Q: The starting design is an antibody Fv against an antibiotic biosynthesis monooxygenase from Cyanophyceae. How does it sit?

Target: MVASGPIPQAVSPQEDRSTMTGVVRTIGKVIAKPGKADALKALLMEVTELARENPGCLRFELLQGHANPGEFVTLGTWQDDAAFQSHFRSGYIDEFMREIPDLVDHPPDIQWYSPVM

Starting design: VH: EVQLLESGGGLVQPGGSLRLSCAASGFTDPNDRRSWVRQAPGKGLEWVSSIFLASKRKYYADSVKGRFTISRDNSKNTLYLQMNSLRAEDTAVYYCARRPSSYDDDDNGWFVWGQGTTVTVSS VL: QAVLTQPASLSASPGASASLTCTLRSGLDVERYAPYWYQQKPGSPPQYLLRYRNDEDKQQGSGVPSRFSGSKDASANAGILLISGLQSEDEADYYCMIFHDTKKVFGGGTKLTVL

This is the structural model for those sequences.
């Protein structure tokens, strides 16, 4: 097997989290198949309520597109990386990911950020 | 205005079964979360079970998991709690509660509560 | 150890303020939670009062007077329900609740007496 560059090394959570202990912001986009918007909305509403119940979740919002009612956006604000990781490793996220293949054409696009301003 | 009415309580021996009903009247949001919460005599509130009506996901307290089943009959706008293998510690007033679906309010605590139905488990 | 601890009783005079505490057990951090508060009068079901995470993330129940408010005491690891301008009708049991481990967990309740 050809080794073609350095393998990304897992970042130590303690070292990285010490330098990045501030708020984490997340943006998720999920787009329903035609005719599946209501079913996807129901699952995303459950995820939203359960995310808001996680310790360290400061805010979690679910938006629906005006131009495309099948497009949904989640906006999350987490007290720190531990709160964010607790959400993404939760059983309700695992369950959501198992249920959506019949509802979406593409995997959810989830990005996370540190606030600059 | 949504109103909730519990029924089906009564006296039952340990090991017995009961099914509680919660009839809802008035308009309900199909995306509501419905819950059962109980209160033993002279004691505080204890969450028992919840169901997300749209996704049909069900959640249970550890104390009742495997013995109680929450369910819904859409045609009658009625929530059920099937209680099997009842124990003395299940003696309580059982309340049905709902949380309307509200995206913008972030309000998981909007509860409409019924009047309760009493379950007594005694030999 | 109970997840939430509330004092069993509290007394205060009409017109005064009452500060009801809901203390999270060791290992939990109240700053990460949004305690919910409920009022229950004898013979009646509980009624939702409010939820408080911080001043930017709080909610007052429908019809709940503004003299009911939420806060936190981080040094005591506690959520706080503040009732100002106490009235005789405020005499009731008060419960706090948090979502913990994807479950709803209630405190033991505080009986507030207005003398």
């Amino acid at each position: 097997m050809v080794a073609s560059g350095p393998i990304p090394q897992a970042v130590s959570p303690q070292e990285d989290r010490s330098t990045m202990t501030g708020v984490v912001r997340t943006i998720g986009k999920v787009i329903a198949k035609p005719g599946k918007a209501d079913a996807l909305k129901a699952l995303l509403m459950e995820v939203t309520e359960l995310a808001r119940e996680n310790p360290g979740c400061l805010r979690f919002e679910l938006l629906q597109g005006h131009a495309n009612p099948g497009e949904f956006v989640t906006l999350g604000t987490w007290q720190d990386d531990a709160a964010f990781q607790s959400h993404f490793r939760s059983g309700y996220i695992d369950e959501f990911m198992r249920e959506i293949p019949d509802l979406v054409d593409h995997p959810p696009d989830i990005q996370w950020y540190s606030p600059v301003m | 205005e949504v109103q909730l009415l519990e029924s089906g309580g009564g006296l039952v021996q340990p090991g017995g079964s009961l099914r509680l009903s919660c009839a809802a009247s008035g308009f309900t949001d199909p995306n509501d979360r419905r819950s059962w919460v109980r209160q033993a005599p002279g004691k505080g509130l204890e969450w028992v079970s919840s169901i997300f009506l749209a996704s049909k996901r069900k959640y249970y307290a550890d104390s009742v998991k495997g013995r109680f089943t929450i369910s819904r009959d859409n045609s009658k706008n009625t929530l059920y709690l099937q209680m099997n293998s009842l124990r003395a510690e299940d003696t309580a007033v059982y309340y049905c509660a709902r949380r309307p679906s509200s995206y913008d309010d972030d309000d998981n605590g909007w509860f409409v509560w019924g009047q309760g139905t009493t379950v007594t488990v005694s030999s | 150890q109970a997840v939430l601890t509330q004092p069993a009783s509290l007394s205060a005079s009409p017109g005064a303020s009452a500060s009801l505490t809901c203390t999270l057990r060791s290992g939990l951090d109240v700053e990460r939670y949004a305690p919910y508060w409920y009022q229950q009068k004898p013979g009646s079901p509980p009624q939702y009062l409010l939820r408080y995470r911080n001043d930017e993330d709080k909610q007052q129940g429908s019809g709940v007077p503004s003299r009911f408010s939420g806060s936190k005491d981080a040094s005591a690891n506690a959520g706080i329900l503040l009732i100002s301008g106490l009235q005789s009708e405020d005499e009731a049991d008060y419960y706090c609740m948090i979502f913990h481990d994807t479950k709803k967990v209630f405190g033991g309740g505080t009986k507030l007496t207005v003398l």

A: All structures and outcomes here are predictions, untested by experiment. Numbering runs sequentially along each chain.

The heavy chain faces an acidic, helical surface. Its F52 lies against target E46, E49 and L50, while its R33, R57 and R99 form salt bridges with target glutamates. Light-chain R32 holds the target loop at P55 and G56 and pairs with target D80.

Q: What does light-chain E31G in CDR-L1 do?

A: It is favored by the calculation and becomes the working design. Both glutamate and glycine only graze target Q79, so contacts don't explain the gain. Removing a negative charge near an acidic target may help.

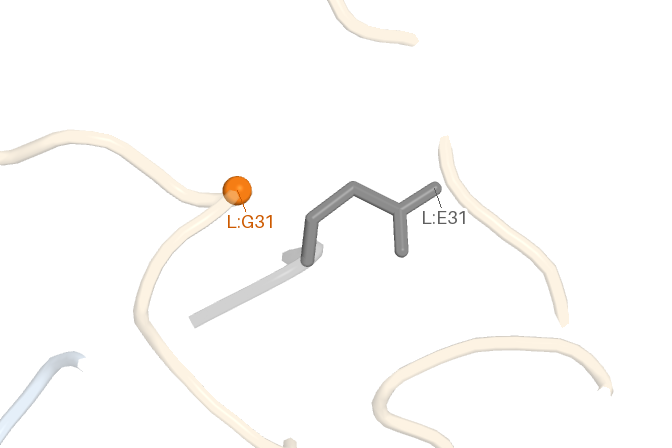
Light-chain E31G, with the old residue gray and the new orange; target residues, blue in close-ups, are too distant to appear here. Only one of the repeated predictions is pictured each time, with dashes for its possible hydrogen bonds; the description keeps to bonds found in a majority of the models.

Q: And heavy-chain F52N in CDR-H2?

A: This variant is a far poorer predicted binder. The phenylalanine ring covers target E46, E49 and L50, and with asparagine the antibody cannot be placed reliably. A small polar amide probably cannot replace a ring lying on leucine and the carbon stems of glutamates.

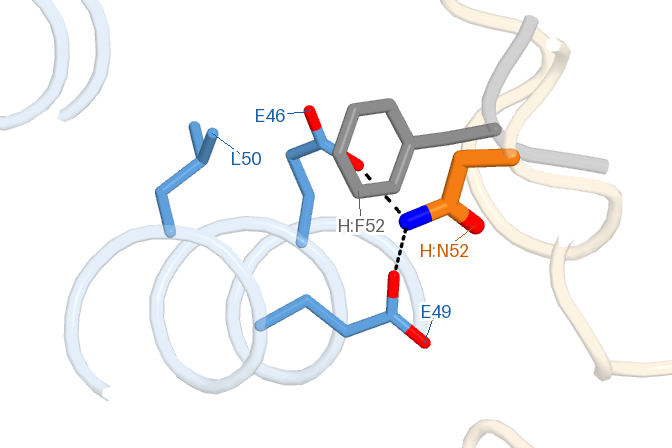
Heavy-chain F52N with target E46, E49 and L50.

Q: How does light-chain R53E in CDR-L2 fare?

A: The calculation strongly disfavors it. Arginine donates a hydrogen bond to the backbone of target C57, whereas the glutamate variant has no dependable binding geometry. Reversing the charge plausibly brings repulsion from the acidic target.

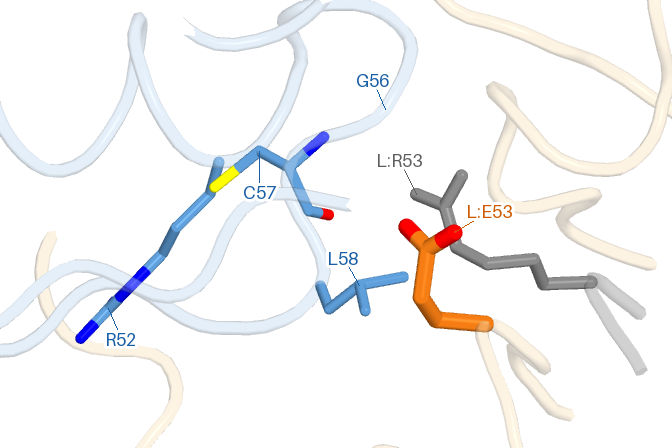
Light-chain R53E with target R52, G56, C57 and L58.

Q: What about heavy-chain R33Q+F52W+Y103F, spanning all three heavy-chain CDRs?

A: The combination is expected to hurt badly. In the working design, heavy-chain R33 bridges to target E49 and E53, heavy-chain F52 covers the neighboring helix surface, and heavy-chain Y103 leans on target R52. The variant yields no trustworthy complex. Lost charge pairing or a bulkier ring could be responsible, but the mutations aren't separated.

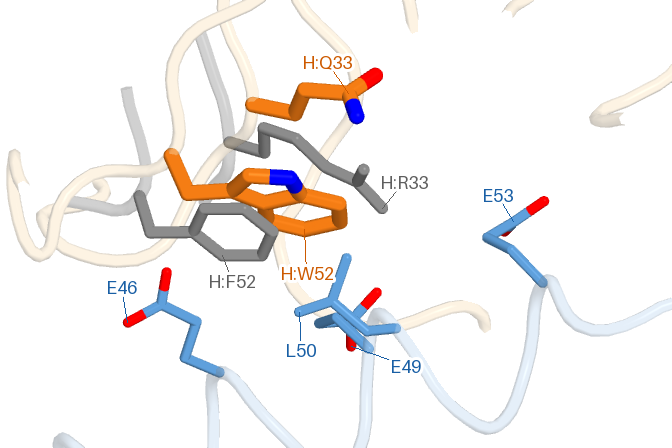
Heavy-chain F52W and R33Q with target E46, E49, L50 and E53.

Q: What happens with heavy-chain F52V?

A: It is a poorer predicted binder. Valine still touches target E46 but misses E49 and L50. The antibody shifts, gaining a salt bridge from heavy-chain R99 to target E49 and some light-chain packing, but losing contact with target A42 and M45 and a hydrogen bond to target E46. Hydrophobicity alone seems insufficient without the ring's reach.

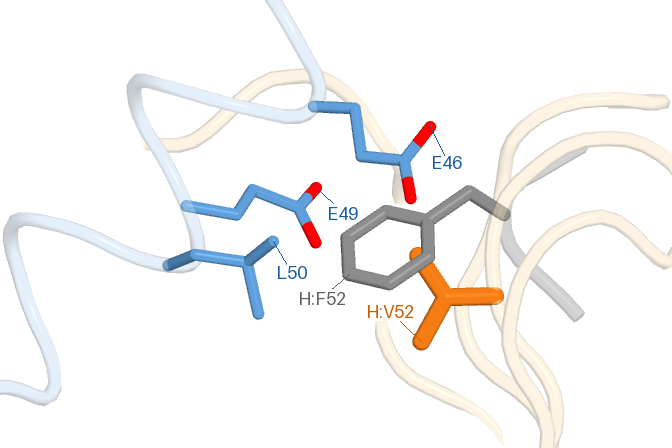
Heavy-chain F52V with target E46, E49 and L50.

Q: And heavy-chain R99Y in CDR-H3?

A: This mutation is disfavored by the calculation. Arginine pairs with target E53 in the working design, while tyrosine finds no lasting partner. Added packing between light-chain R53 and target L58 apparently doesn't make up for the lost charge.

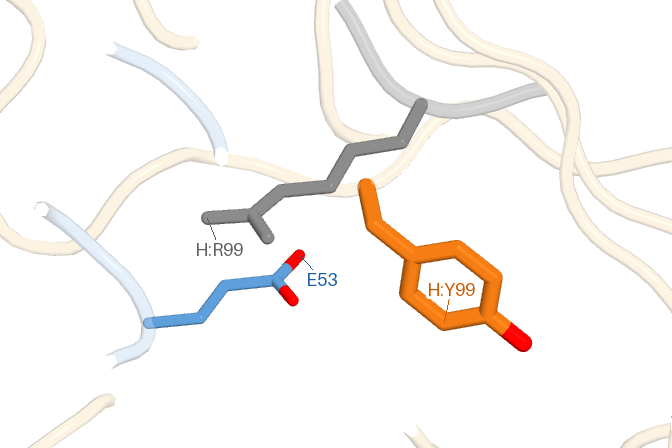
Heavy-chain R99Y with target E53.

Q: What comes of heavy-chain Y59N in CDR-H2?

A: Predicted binding is about unchanged, and the working design keeps tyrosine. The hydrogen bond to target E46 disappears, and the antibody shifts. Heavy-chain R57 loses its bridges to target E46 and E99, while heavy-chain A54 settles against target E46. The contacts don't explain why these losses cost so little.

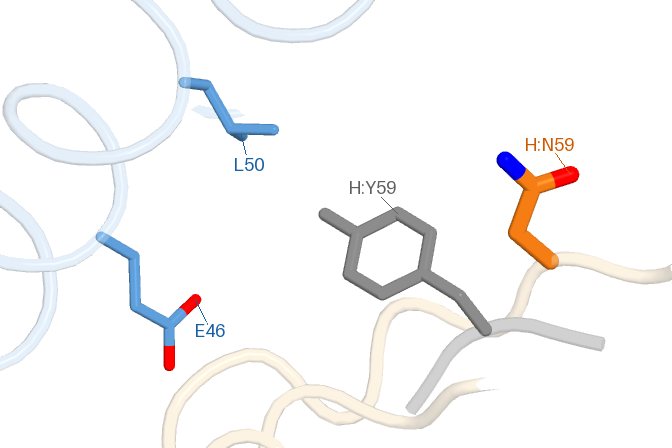
Heavy-chain Y59N with target E46 and L50.

Q: And heavy-chain Y59K at the same position?

A: Lysine is expected to hurt greatly. Tyrosine hydrogen-bonds to target E46, but with lysine no reliable arrangement emerges. The cause is unclear, though it suggests that an acidic surface doesn't welcome positive charge everywhere.

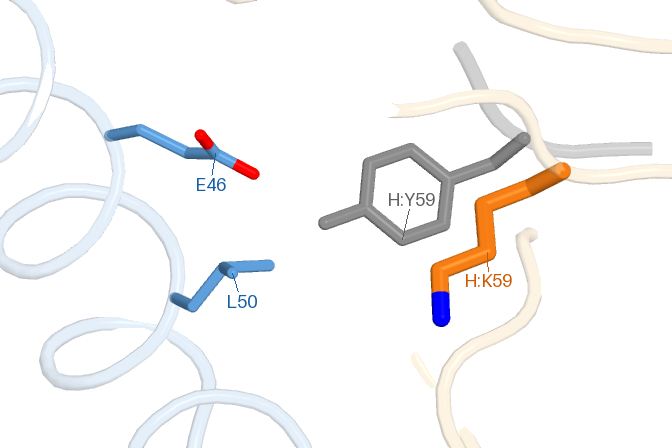
Heavy-chain Y59K with target E46 and L50.

Q: What about heavy-chain R57N + light-chain R32A+D57N, in CDR-H2, L1 and L2?

A: Together they make a poorer predicted binder. Heavy-chain N57 replaces salt bridges to target E46, E95 and E99 with hydrogen bonds to E46 and E99. Light-chain A32 retains the contact with target P55 and the backbone bond to target G56, but loses the bridge to target D80.

Light-chain N57 gains a hydrogen bond to the backbone of target L58, and in the shifted complex heavy-chain Y103 leaves target R52. The missing salt bridges are a likely cause, though no single mutation can be blamed.

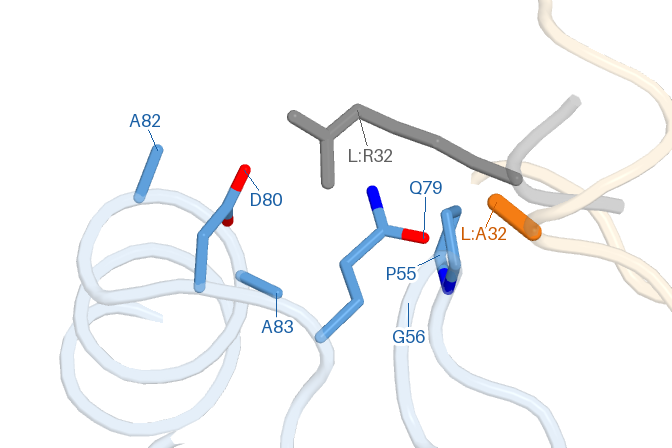
Light-chain R32A with target P55, G56, Q79 and D80 among the residues drawn.

Q: How does heavy-chain A54S + light-chain R53Q+D57Y fare, in CDR-H2 and L2?

A: The calculation favors this variant, and all three mutations enter the working design. Heavy-chain position 54 trades packing against target A42 for a hydrogen bond to target E46. Light-chain Q53 gives up the bond to the backbone of target C57 and rests against target L58. So does light-chain Y57, where aspartate hardly reached.

The antibody shifts, so that heavy-chain R99 takes over target E49 from heavy-chain R33, and the backbone of light-chain G31 bonds to target Q79. Heavy-chain S55 releases target E46, and light-chain R32 slips off target P55. Covering the leucine, shedding an acid and adding a hydroxyl could each contribute.

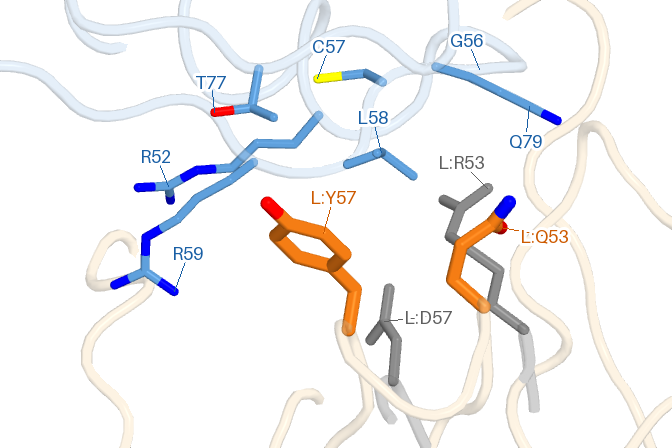
Light-chain R53Q and D57Y with target residues including C57, L58 and R59.

Q: What does light-chain Y57W do?

A: It gives a much poorer predicted binder. Tyrosine touches target L58, while tryptophan also reaches target R59 and T77, and light-chain Q53 gains a hydrogen bond to target Q79. These added contacts don't account for the result; the larger ring may simply fit awkwardly.

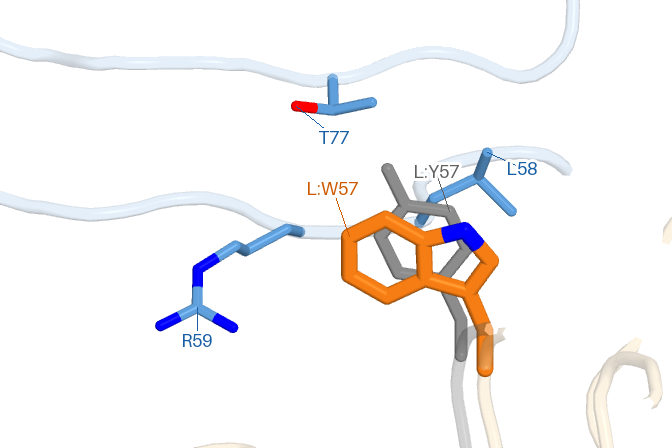
Light-chain Y57W with target L58, R59 and T77.

Q: And heavy-chain R99W+S102R+Y103F, all in CDR-H3?

A: This set is expected to hurt. Tryptophan loses arginine's bridges to target E49 and E53. The new arginine finds no stable partner where serine brushed target R52. Phenylalanine only skims target R52, whereas tyrosine lay against both target R52 and R59. The loss of charge pairing echoes heavy-chain R99Y, but the other mutations may share responsibility.

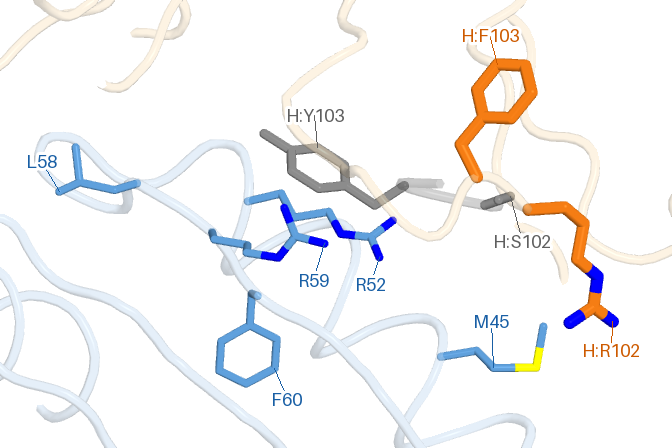
Heavy-chain Y103F and S102R with target residues including R52 and R59.

Q: What happens with heavy-chain D104P in that loop?

A: It is a better predicted binder and becomes the working design. Neither residue touches the target consistently. Elsewhere, light-chain R32 regains target P55, and heavy-chain R99 loses target E53. The benefit is probably indirect: proline may stiffen the loop, or removing an acid may ease repulsion.

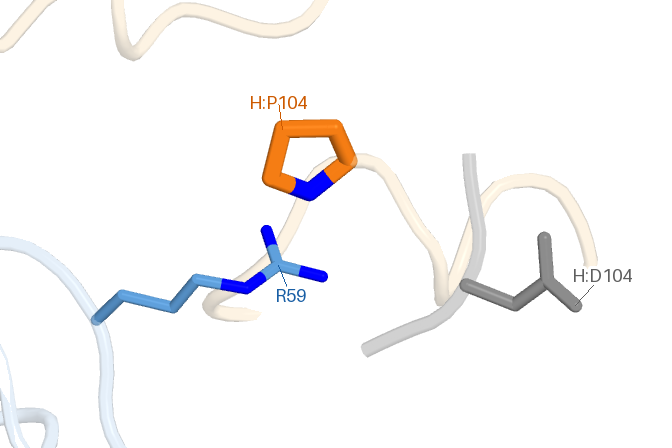
Heavy-chain D104P near target R59, with the old binder laid onto the new pose.

Q: And nearby heavy-chain S101V?

A: The calculation is essentially indifferent, so serine stays. Neither side chain keeps contact with the target, which fits the lack of effect.

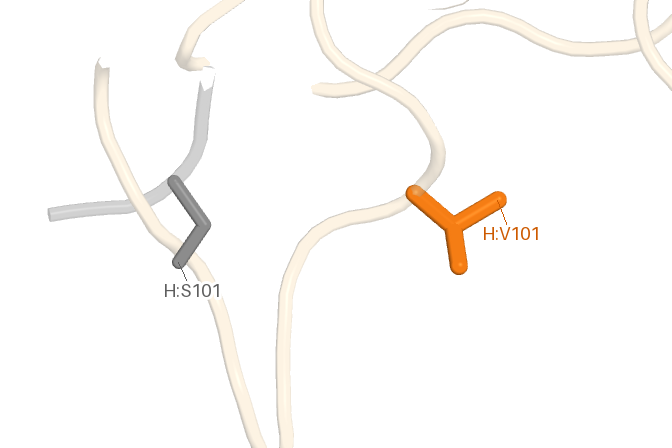
Heavy-chain S101V, with the old binder laid onto the new pose and no target residue near enough to draw.

Q: How about heavy-chain Y59V?

A: Valine is disfavored by the calculation. Tyrosine now lies only lightly against target L50 and E95, and valine loses even that. Heavy-chain R57 also loses its bridge to target E99, and light-chain R32 leaves target P55. Since asparagine is tolerated in an earlier working design, the trouble may be valine's branched shape or the changed surroundings.

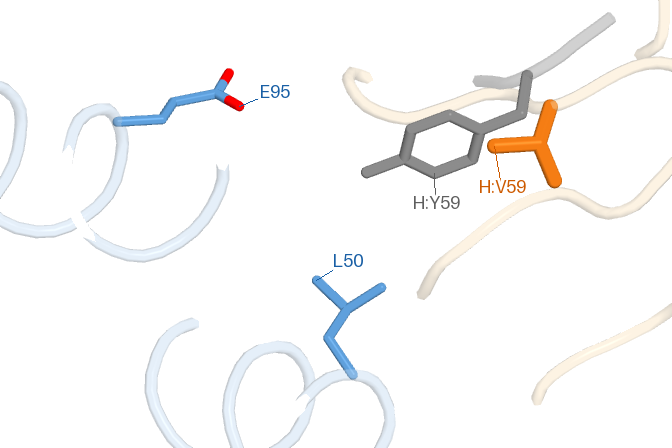
Heavy-chain Y59V with target L50 and E95.

Q: Which design comes out best overall?

A: The one carrying heavy-chain A54S+D104P and light-chain E31G+R53Q+D57Y. It is a far better predicted binder than the start, with a confidently modelled interface.

Final design: VH: EVQLLESGGGLVQPGGSLRLSCAASGFTDPNDRRSWVRQAPGKGLEWVSSIFLSSKRKYYADSVKGRFTISRDNSKNTLYLQMNSLRAEDTAVYYCARRPSSYPDDDNGWFVWGQGTTVTVSS VL: QAVLTQPASLSASPGASASLTCTLRSGLDVGRYAPYWYQQKPGSPPQYLLRYQNDEYKQQGSGVPSRFSGSKDASANAGILLISGLQSEDEADYYCMIFHDTKKVFGGGTKLTVL

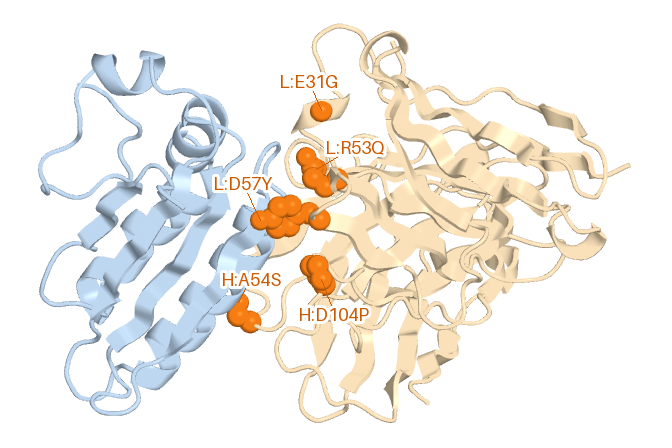
The final complex, with the target pale blue, the binder pale orange and the side chains that differ from the start as orange spheres.

Q: What does this target want from a binder?

A: The predictions favor a phenyl ring flanked by arginines on the acidic helices. Heavy-chain F52 covers target E46, E49 and L50. Heavy-chain R33 pairs with target E49 and E53, heavy-chain R57 with target E46, E95 and E99, and heavy-chain R99 with target E49. A small hydrogen-bond donor, heavy-chain S54, also meets target E46.

On the other side, they favor light-chain G31 beside target Q79, light-chain R32 holding target P55, G56 and D80, and neutral light-chain Q53 and Y57 over target L58. In CDR-H3, proline is preferred to aspartate at heavy-chain 104. Every favored variant removes an acid, although heavy-chain D105 stays and pairs with target R59.

They argue against shrinking heavy-chain F52, replacing the salt-bridging arginines, or placing glutamate at light-chain 53, tryptophan at light-chain 57, or lysine or valine at heavy-chain 59.